The target is the bacterial large ribosomal subunit protein bL21.

Target sequence: MFAVIQTGGKQYKVASGDVIRVEKLAGEAGAEVVLDQVLMVGDKIGVPVVAGASVKATVVAQARGEKIIVFKKRRRQNSRRKNGHRQDLTILRITDISAG

Starting nanobody, numbered sequentially along the chain: QVQLQESGGGLVQAGGSLRLSCAGSGRISEDYVWAWFRQAPGKEREFVSSIGEADGNMVYRDSVKGRFTIARDNAANAVYLQMNSLKPEDTAVYYCAAFSLYPAEDYWGQGTQVTVSS

In silico complex, binder last:
């Protein structure tokens, strides 16, 4: 069974056991989070969400996508937009999907 | 292509210690989140510990805090799990994992058996 959840303005198709990278969520790493913005689960389609449905996940890590935050590309151009991806990401592992 | 191989599992008496190792091949560096998961017979695979990017935030499930220590060695392209004060409930196959961010890729090892006898 899979679900489509919405968090951080983005949607994710998930099944139990999946690892996803979402826009930062509050929560300690190692903790369980409950994602209640479930747009679809099984044969249920939300309007806009499926009432009573939830997805549980473990926070695996709070990570930064900014290993190379700002640098200039030197090979062919002297100017480049900064695109170091300053977003913090939360890595989740899906542990349970409830249809409500 | 990253490949992960666990080692260091075995049989140990309750209260004993083991050190698991996970070696990665390919271009793994500090940009990966390394993690350990475990799966006991008849149970779902569960999170044990993770260590973040180069500076490393170390995370542990509550039941192993104070007993297990995760560490990474970027020069050796490896992650370790020191397991002390082992209990029979720690018996499981332990899996190493690496999760990259850009691009988002998930790598899993084949697992190493840890058996803690009472």
């Amino acid at each position: 069974m899979f679900a489509v959840i919405q968090t951080g303005g983005k949607q994710y198709k998930v099944a139990s056991g999946d690892v996803i990278r979402v826009e930062k969520l509050a929560g300690e790493a190692g903790a369980e989070v409950v994602l209640d913005q479930v747009l679809m689960v099984g044969d249920k389609i939300g309007v806009p969400v499926v009432a009573g449905a939830s997805v549980k996940a473990t926070v695996v890590a709070q990570a930064r996508g900014e290993k190379i935050i700002v640098f200039k590309k030197r090979r062919r151009q002297n100017s480049r937009r900064k695109n170091g991806h300053r977003q913090d990401l939360t890595i989740l592992r899906i542990t349970d999907i409830s249809a409500g | 292509q990253v490949q992960l191989q666990e080692s260091g599992g075995g049989l140990v008496q309750a209260g004993g210690s083991l050190r698991l190792s996970c070696a990665g091949s390919g271009r793994i560096s500090e940009d990966y989140v390394w993690a350990w998961f475990r799966q006991a017979p008849g149970k779902e695979r569960e999170f044990v510990s993770s260590i973040g990017e180069a500076d490393g935030n170390m995370v542990y499930r509550d039941s192993v805090k104070g007993r297990f220590t995760i560490a990474r060695d970027n020069a050796a392209n490896a992650v370790y799990l020191q397991m002390n004060s082992l209990k029979p409930e720690d018996t499981a196959v332990y899996y190493c994992a690496a999760f990259s961010l850009y691009p988002a890729e998930d790598y899993w090892g084949q697992g190493t058996q840890v058996t803690v006898s009472s």

All structures and outcomes here were computed, so any gain or loss in binding is a prediction that has not been measured.

The first variant, S100->Y/D106->E, ranked far lower than the starting nanobody. Both CDR3 residues had engaged target R21: S100 through a backbone hydrogen bond, and D106 through a salt bridge while also resting against target V19. The mutant could not be placed reliably on the target. Glutamate keeps the charge but moves it farther out, and tyrosine is much bulkier than serine, so either could have disturbed the fit around R21.

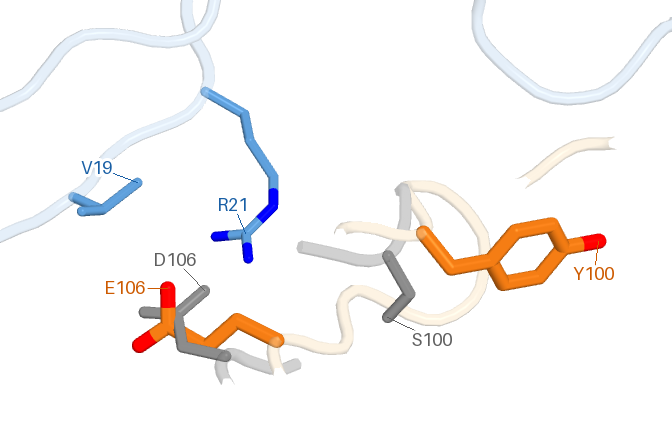
S100->Y/D106->E near target V19 and R21, with old side chains in gray, new ones in orange and target residues in blue. Dashes in these pictures mark polar contacts in a single prediction; the text follows the consensus of the predictions, so the two can differ.

With S100->P/A104->I, the modelled interaction became much weaker, and no dependable binding geometry emerged. Binder A104 had lain against target R21, the residue that also hydrogen-bonded to the backbone of binder S100. Proline restricts the backbone and removes its NH, while isoleucine needs far more room than alanine. Their effects could not be separated.

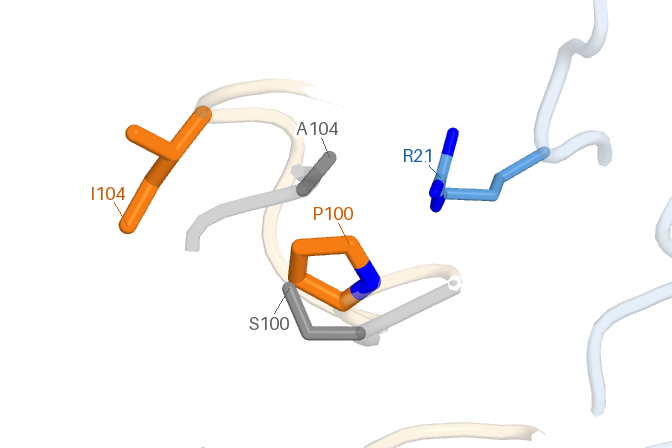
S100->P/A104->I beside target R21.

L101->I/A104->V was also predicted to diminish binding sharply. In CDR3, L101 had made hydrophobic contact with target A63 and I91, and A104 with target R21. These substitutions look conservative, but both put a branch right next to the backbone, which may have been awkward for this loop. The model was too uncertain to show new contacts.

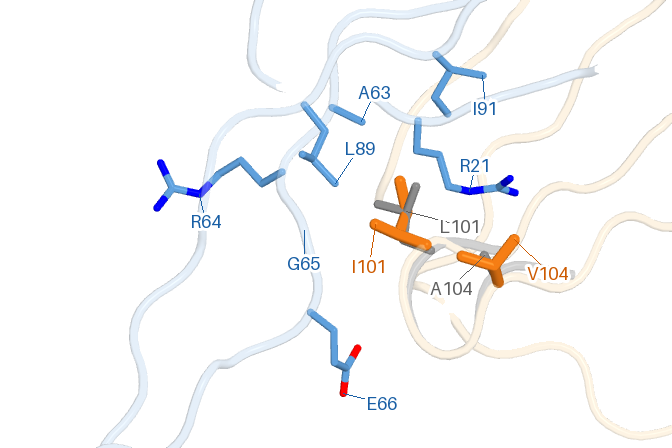
L101->I/A104->V with target R21, A63, I91 and neighboring residues.

The triple mutant E30->D/F99->L/S100->N ranked far lower and had no well-defined placement. Binder E30, in CDR1, had made no consistent contact, whereas F99 had covered target V19 and V60, and S100 had bonded to target R21 through its backbone. Losing a broad aromatic ring over the valines was a plausible cause, though untested on its own.

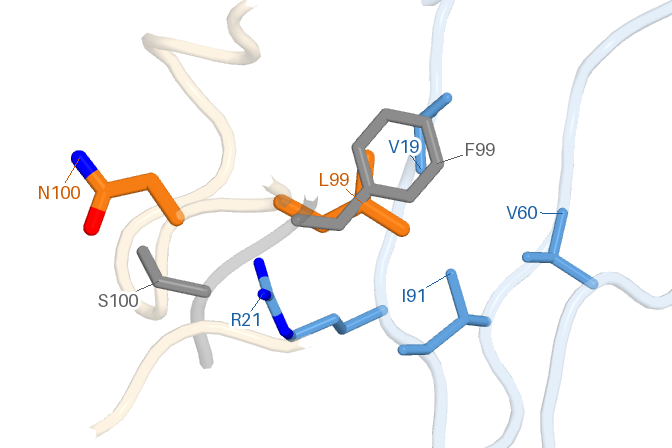
F99->L and S100->N near target V19, R21, V60 and I91.

E53->P/F99->I/D106->E made the modelled interaction much weaker, again without a trustworthy complex. Binder E53, in CDR2, had only grazed target R64, but proline there could have reshaped the loop. The other mutations removed the ring lying over target V19 and V60 and lengthened the acid that paired with target R21, so there were several possible explanations.

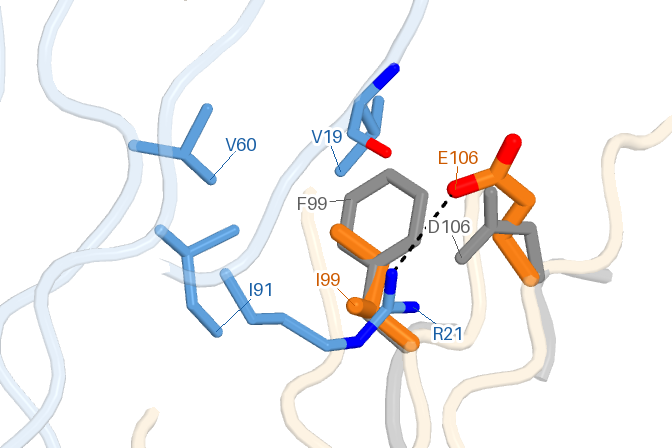
F99->I and D106->E near target V19, R21, V60 and I91.

A large predicted loss of binding followed S50->D/L101->V, for which no reliable arrangement was found. Binder S50, in CDR2, had sat against target V60 and hydrogen-bonded to its backbone. Aspartate would bring a charge to that largely nonpolar spot and normally cannot donate a side-chain hydrogen bond. Valine at 101 would have less reach toward target A63 and I91 than leucine.

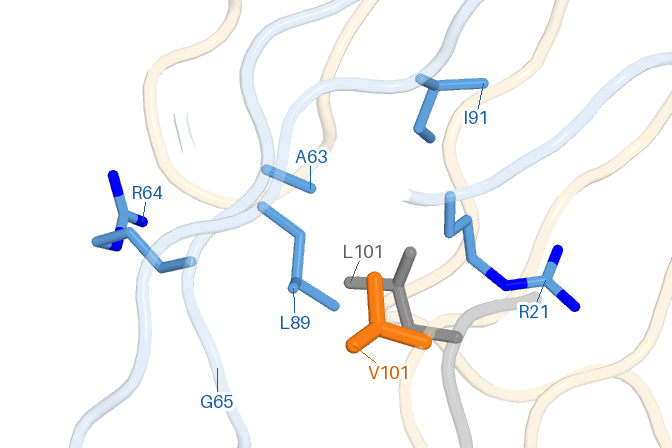
L101->V with target A63, I91 and nearby residues.

G52->I/S100->N/Y102->W ranked higher than the start and became the working design. Binder G52 in CDR2 had made no steady contact, but isoleucine reached target A61 and A63, whose small side chains offer an accessible nonpolar surface. N100 retained the backbone hydrogen bond to target R21. The ring at binder 102 moved from target H85 and L89 to E66, and binder S50 lost its packing against target V60 while keeping the hydrogen bond. The added hydrophobic contact at 52 may have helped, but the gain belonged to the combination. It also showed that N100, present in an earlier losing variant, could be accommodated.

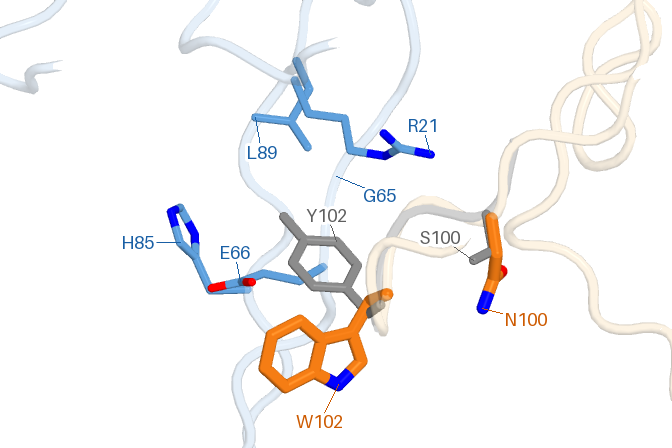
Y102->W and S100->N with target R21, E66, H85 and L89.

Against this new working design, S50->W/V59->F/F99->L was predicted to diminish binding greatly. Binder S50 had bonded to the backbone of target V60, binder V59 had touched target A29, and binder F99 had covered target V19 and V60. The variant could not be positioned with any certainty. It added large rings in CDR2 and took one out of CDR3, so both crowding and lost packing were possible.

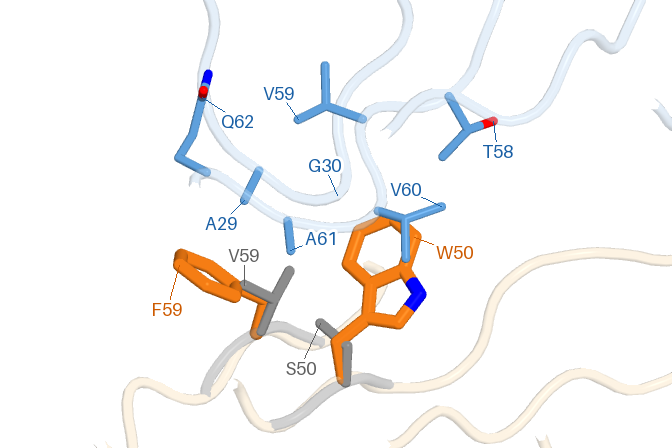
S50->W and V59->F, with the variant laid onto the earlier design's pose, near target A29, G30, T58 and V60.

The single mutation A104->L ranked far lower. Alanine had fitted against target R21, and with leucine there was no credible placement of the nanobody. Here the loss could be assigned to one position. The likely reason was limited space beside the arginine, which would also fit the earlier losses in variants carrying isoleucine or valine at 104.

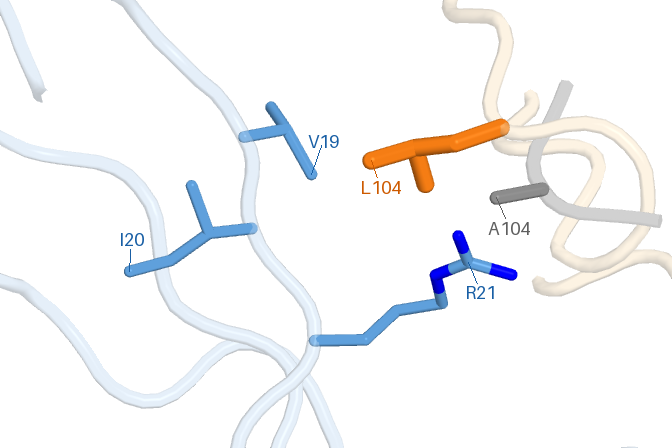
A104->L beside target V19, I20 and R21.

A104->P left the modelled interaction about as strong as before, and the working design kept its alanine. Proline lay against target R21 just as alanine had. Its ring curls back onto the backbone, suggesting that this position could accept extra carbons as long as they stayed compact.

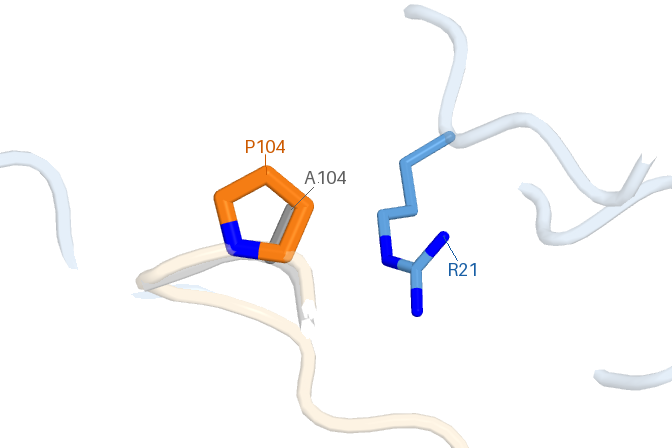
A104->P next to target R21.

D31->Q/L101->Y ranked lower. In the working design, binder D31 in CDR1 had formed a salt bridge with target R86, whereas neutral glutamine only brushed target E66. Tyrosine at 101 kept leucine's contacts with target A63 and I91, added G65 and L89, and hydrogen-bonded to the backbone of A63. Those extra contacts did not yield a better design. The lost salt bridge may have outweighed them, or the larger ring may have carried a cost of its own.

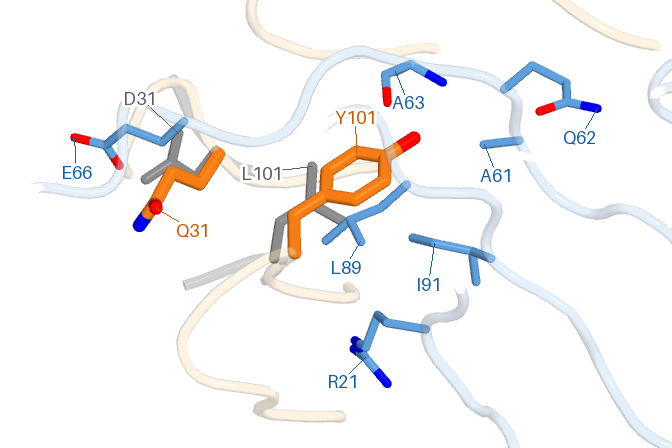
L101->Y and D31->Q with target A63, E66, L89, I91 and their neighbors.

Changing I52->L weakened the modelled interaction. Isoleucine had touched both A61 and A63 on the target, and leucine reached only A63. Elsewhere, binder V33 lost contact with target I91, and binder W102 with target E66. The two side chains have the same atoms and similar hydrophobicity, so the position of the branch probably mattered, both locally and for the seating of neighboring loops.

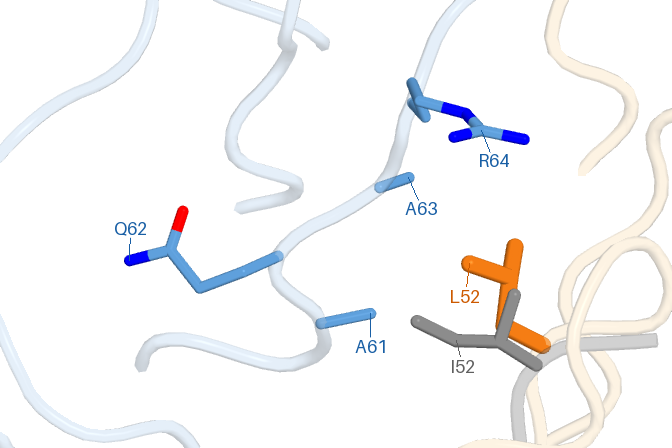
I52->L beside the target stretch from A61 to R64.

I52->R was predicted to diminish binding severely, and the model no longer settled on a convincing complex. A long, positively charged side chain had replaced the hydrophobic one facing target A61 and A63. Alanine side chains offer nothing to compensate a charge, and nearby target R64 may have added repulsion.

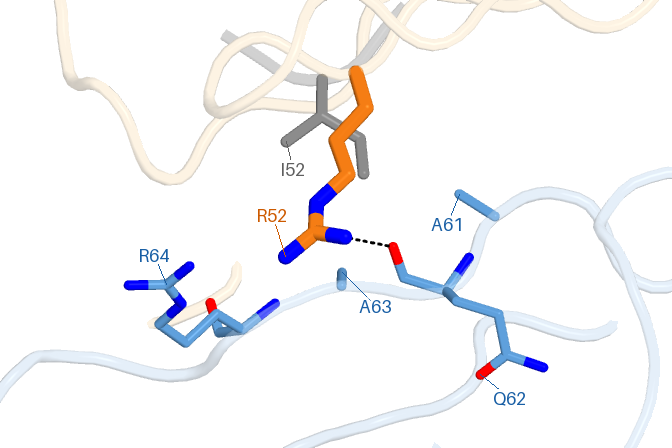
I52->R near target A61, Q62, A63 and R64.

S50->Q ranked lower, and the nanobody adopted a different pose. Where serine had hydrogen-bonded to the backbone of target V60, glutamine lay against target R93 and hydrogen-bonded to it instead. Glutamine may have been too long to make the original bond, and its new partner came with a less favorable arrangement overall.

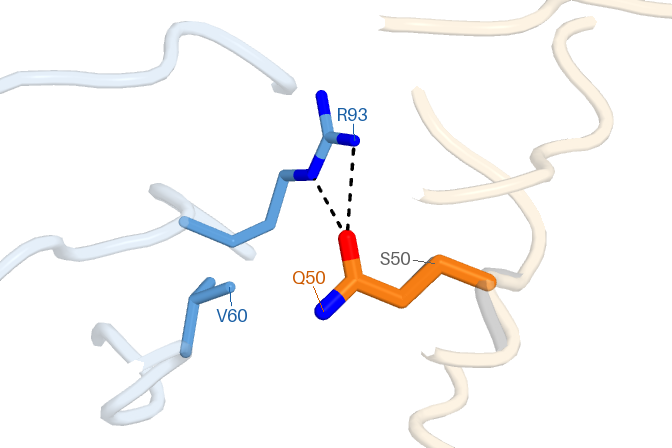
S50->Q with target V60 and R93, the old binder laid onto the new pose.

For E30->R/I52->E/L101->T, the modelled interaction was far weaker and its geometry unresolved. By this stage binder E30 had salt bridges with target K67 and R86, so arginine put a positive charge opposite positive partners. Glutamate at 52 brought a charge to target A61 and A63, and threonine at 101 offered a smaller, more polar side chain to target A63 and I91. Any of these could have contributed.

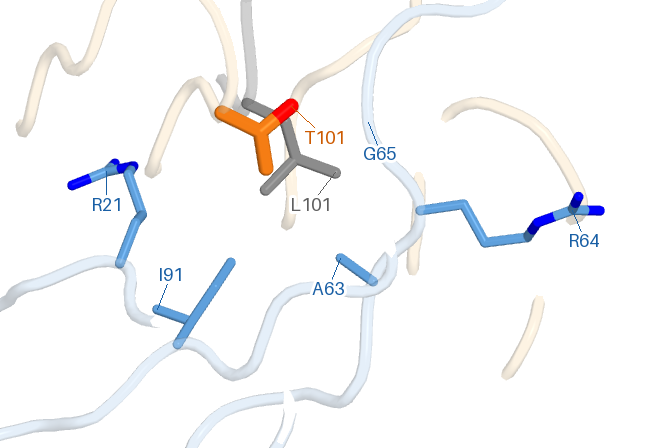
L101->T with target A63, G65, I91 and surrounding residues.

N57->K/D106->N was predicted to boost binding, and both mutations were carried into the working design. Binder 57, in CDR2, made no persistent target contact as either residue. At 106, aspartate's salt bridge with target R21 gave way to a hydrogen bond, and asparagine also lay against target V19 and bonded to its backbone. An amide can both donate and accept hydrogen bonds, which suits a site with an arginine beside an exposed strand backbone. That made N106 the likelier source of the gain, although an indirect effect of K57 could not be excluded.

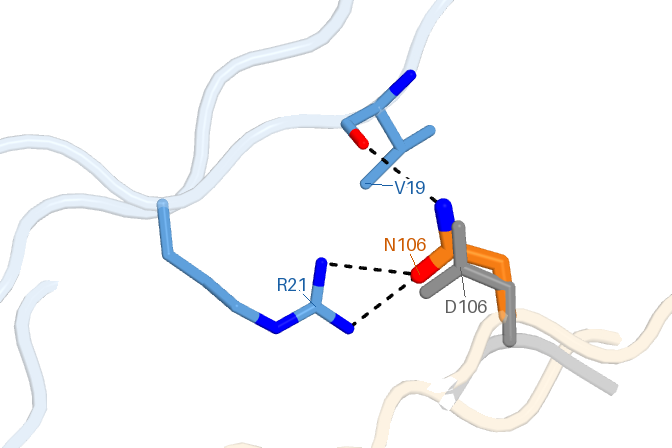
D106->N with target V19 and R21.

S50->V/E105->D ranked far below the updated working design. Binder D105 preserved the backbone hydrogen bond that glutamate had made with target R21. Valine at 50, lacking a polar side chain, lost the bond to the backbone of target V60 and only skimmed target A29, V60 and A61. Binder F47 shifted from target T58 toward A29, and binder I52 lost target A63. The missing hydrogen bond was the most evident suspect, though the shorter acid at 105 was never tested alone.

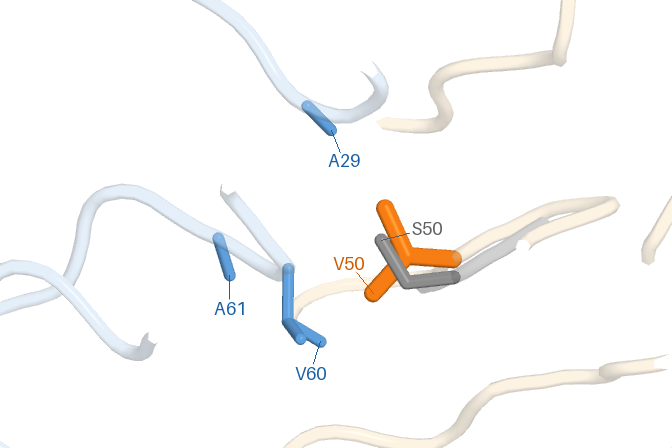
S50->V near target A29, V60 and A61.

With S50->N, the modelled interaction grew stronger, and the mutation was kept. Like serine, asparagine hydrogen-bonded to the backbone of target V60. The surrounding framework adjusted: binder F37 gained contact with target V60, E44 with target T95, and F47 traded target T58 for A29. Meanwhile binder I52 lost contact with target A61 and A63. Asparagine apparently had the reach to keep the backbone bond while allowing a better framework fit. Since similar shifts at 47 and 52 had accompanied the losing valine variant, those alone did not explain the gain.

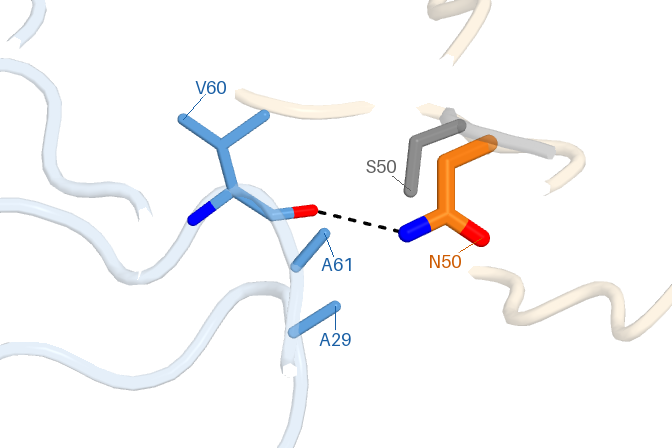
S50->N near target A29, V60 and A61.

That last variant was the best overall and ranked far higher than the starting nanobody, with a confidently predicted interface. It carried S50->N/G52->I/N57->K/S100->N/Y102->W/D106->N.

Final sequence: QVQLQESGGGLVQAGGSLRLSCAGSGRISEDYVWAWFRQAPGKEREFVSNIIEADGKMVYRDSVKGRFTIARDNAANAVYLQMNSLKPEDTAVYYCAAFNLWPAENYWGQGTQVTVSS

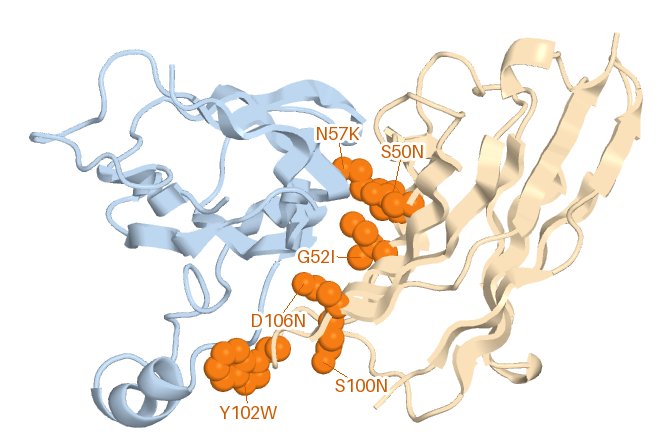
The final complex, with the target in pale blue, the binder in pale orange and side chains that differ from the start as orange spheres.

Taken together, the predictions favored a binder that combined hydrophobic packing on the target's strands with hydrogen bonds to their backbone. Binder F37, F47 and F99 surrounded target V60, with F99 also covering V19. Binder V33 and L101 met target A61, A63 and I91, and binder V59 lay against the target loop at E28 and A29. Target R93 was held by framework residues, through a salt bridge with E44, a backbone hydrogen bond from R45 and contact with F37 and W108. Every variant that replaced F99 or L101 ranked lower, though always with other mutations present.

At binder 50, the predictions favored a short, neutral side chain able to bond to the backbone of target V60, with asparagine ahead of serine. Glutamine did worse, as did combinations containing aspartate, valine or tryptophan. Around target R21, they favored preserving the backbone bonds from binder 100 and 105, a compact alanine or proline at 104, and probably asparagine at 106 to engage V19 as well. Isoleucine was preferred to leucine or arginine at 52, although its contacts and those of W102 did not persist in the final model.

The changes to avoid, by these predictions, were projecting bulk at binder 104, charge at 52, and side chains at 50 that gave up the backbone bond. Less certainly, the same went for glutamate at 106 and for removing the CDR1 acids at 30 and 31, which in intermediate designs paired with the target's basic patch at K67 and R86.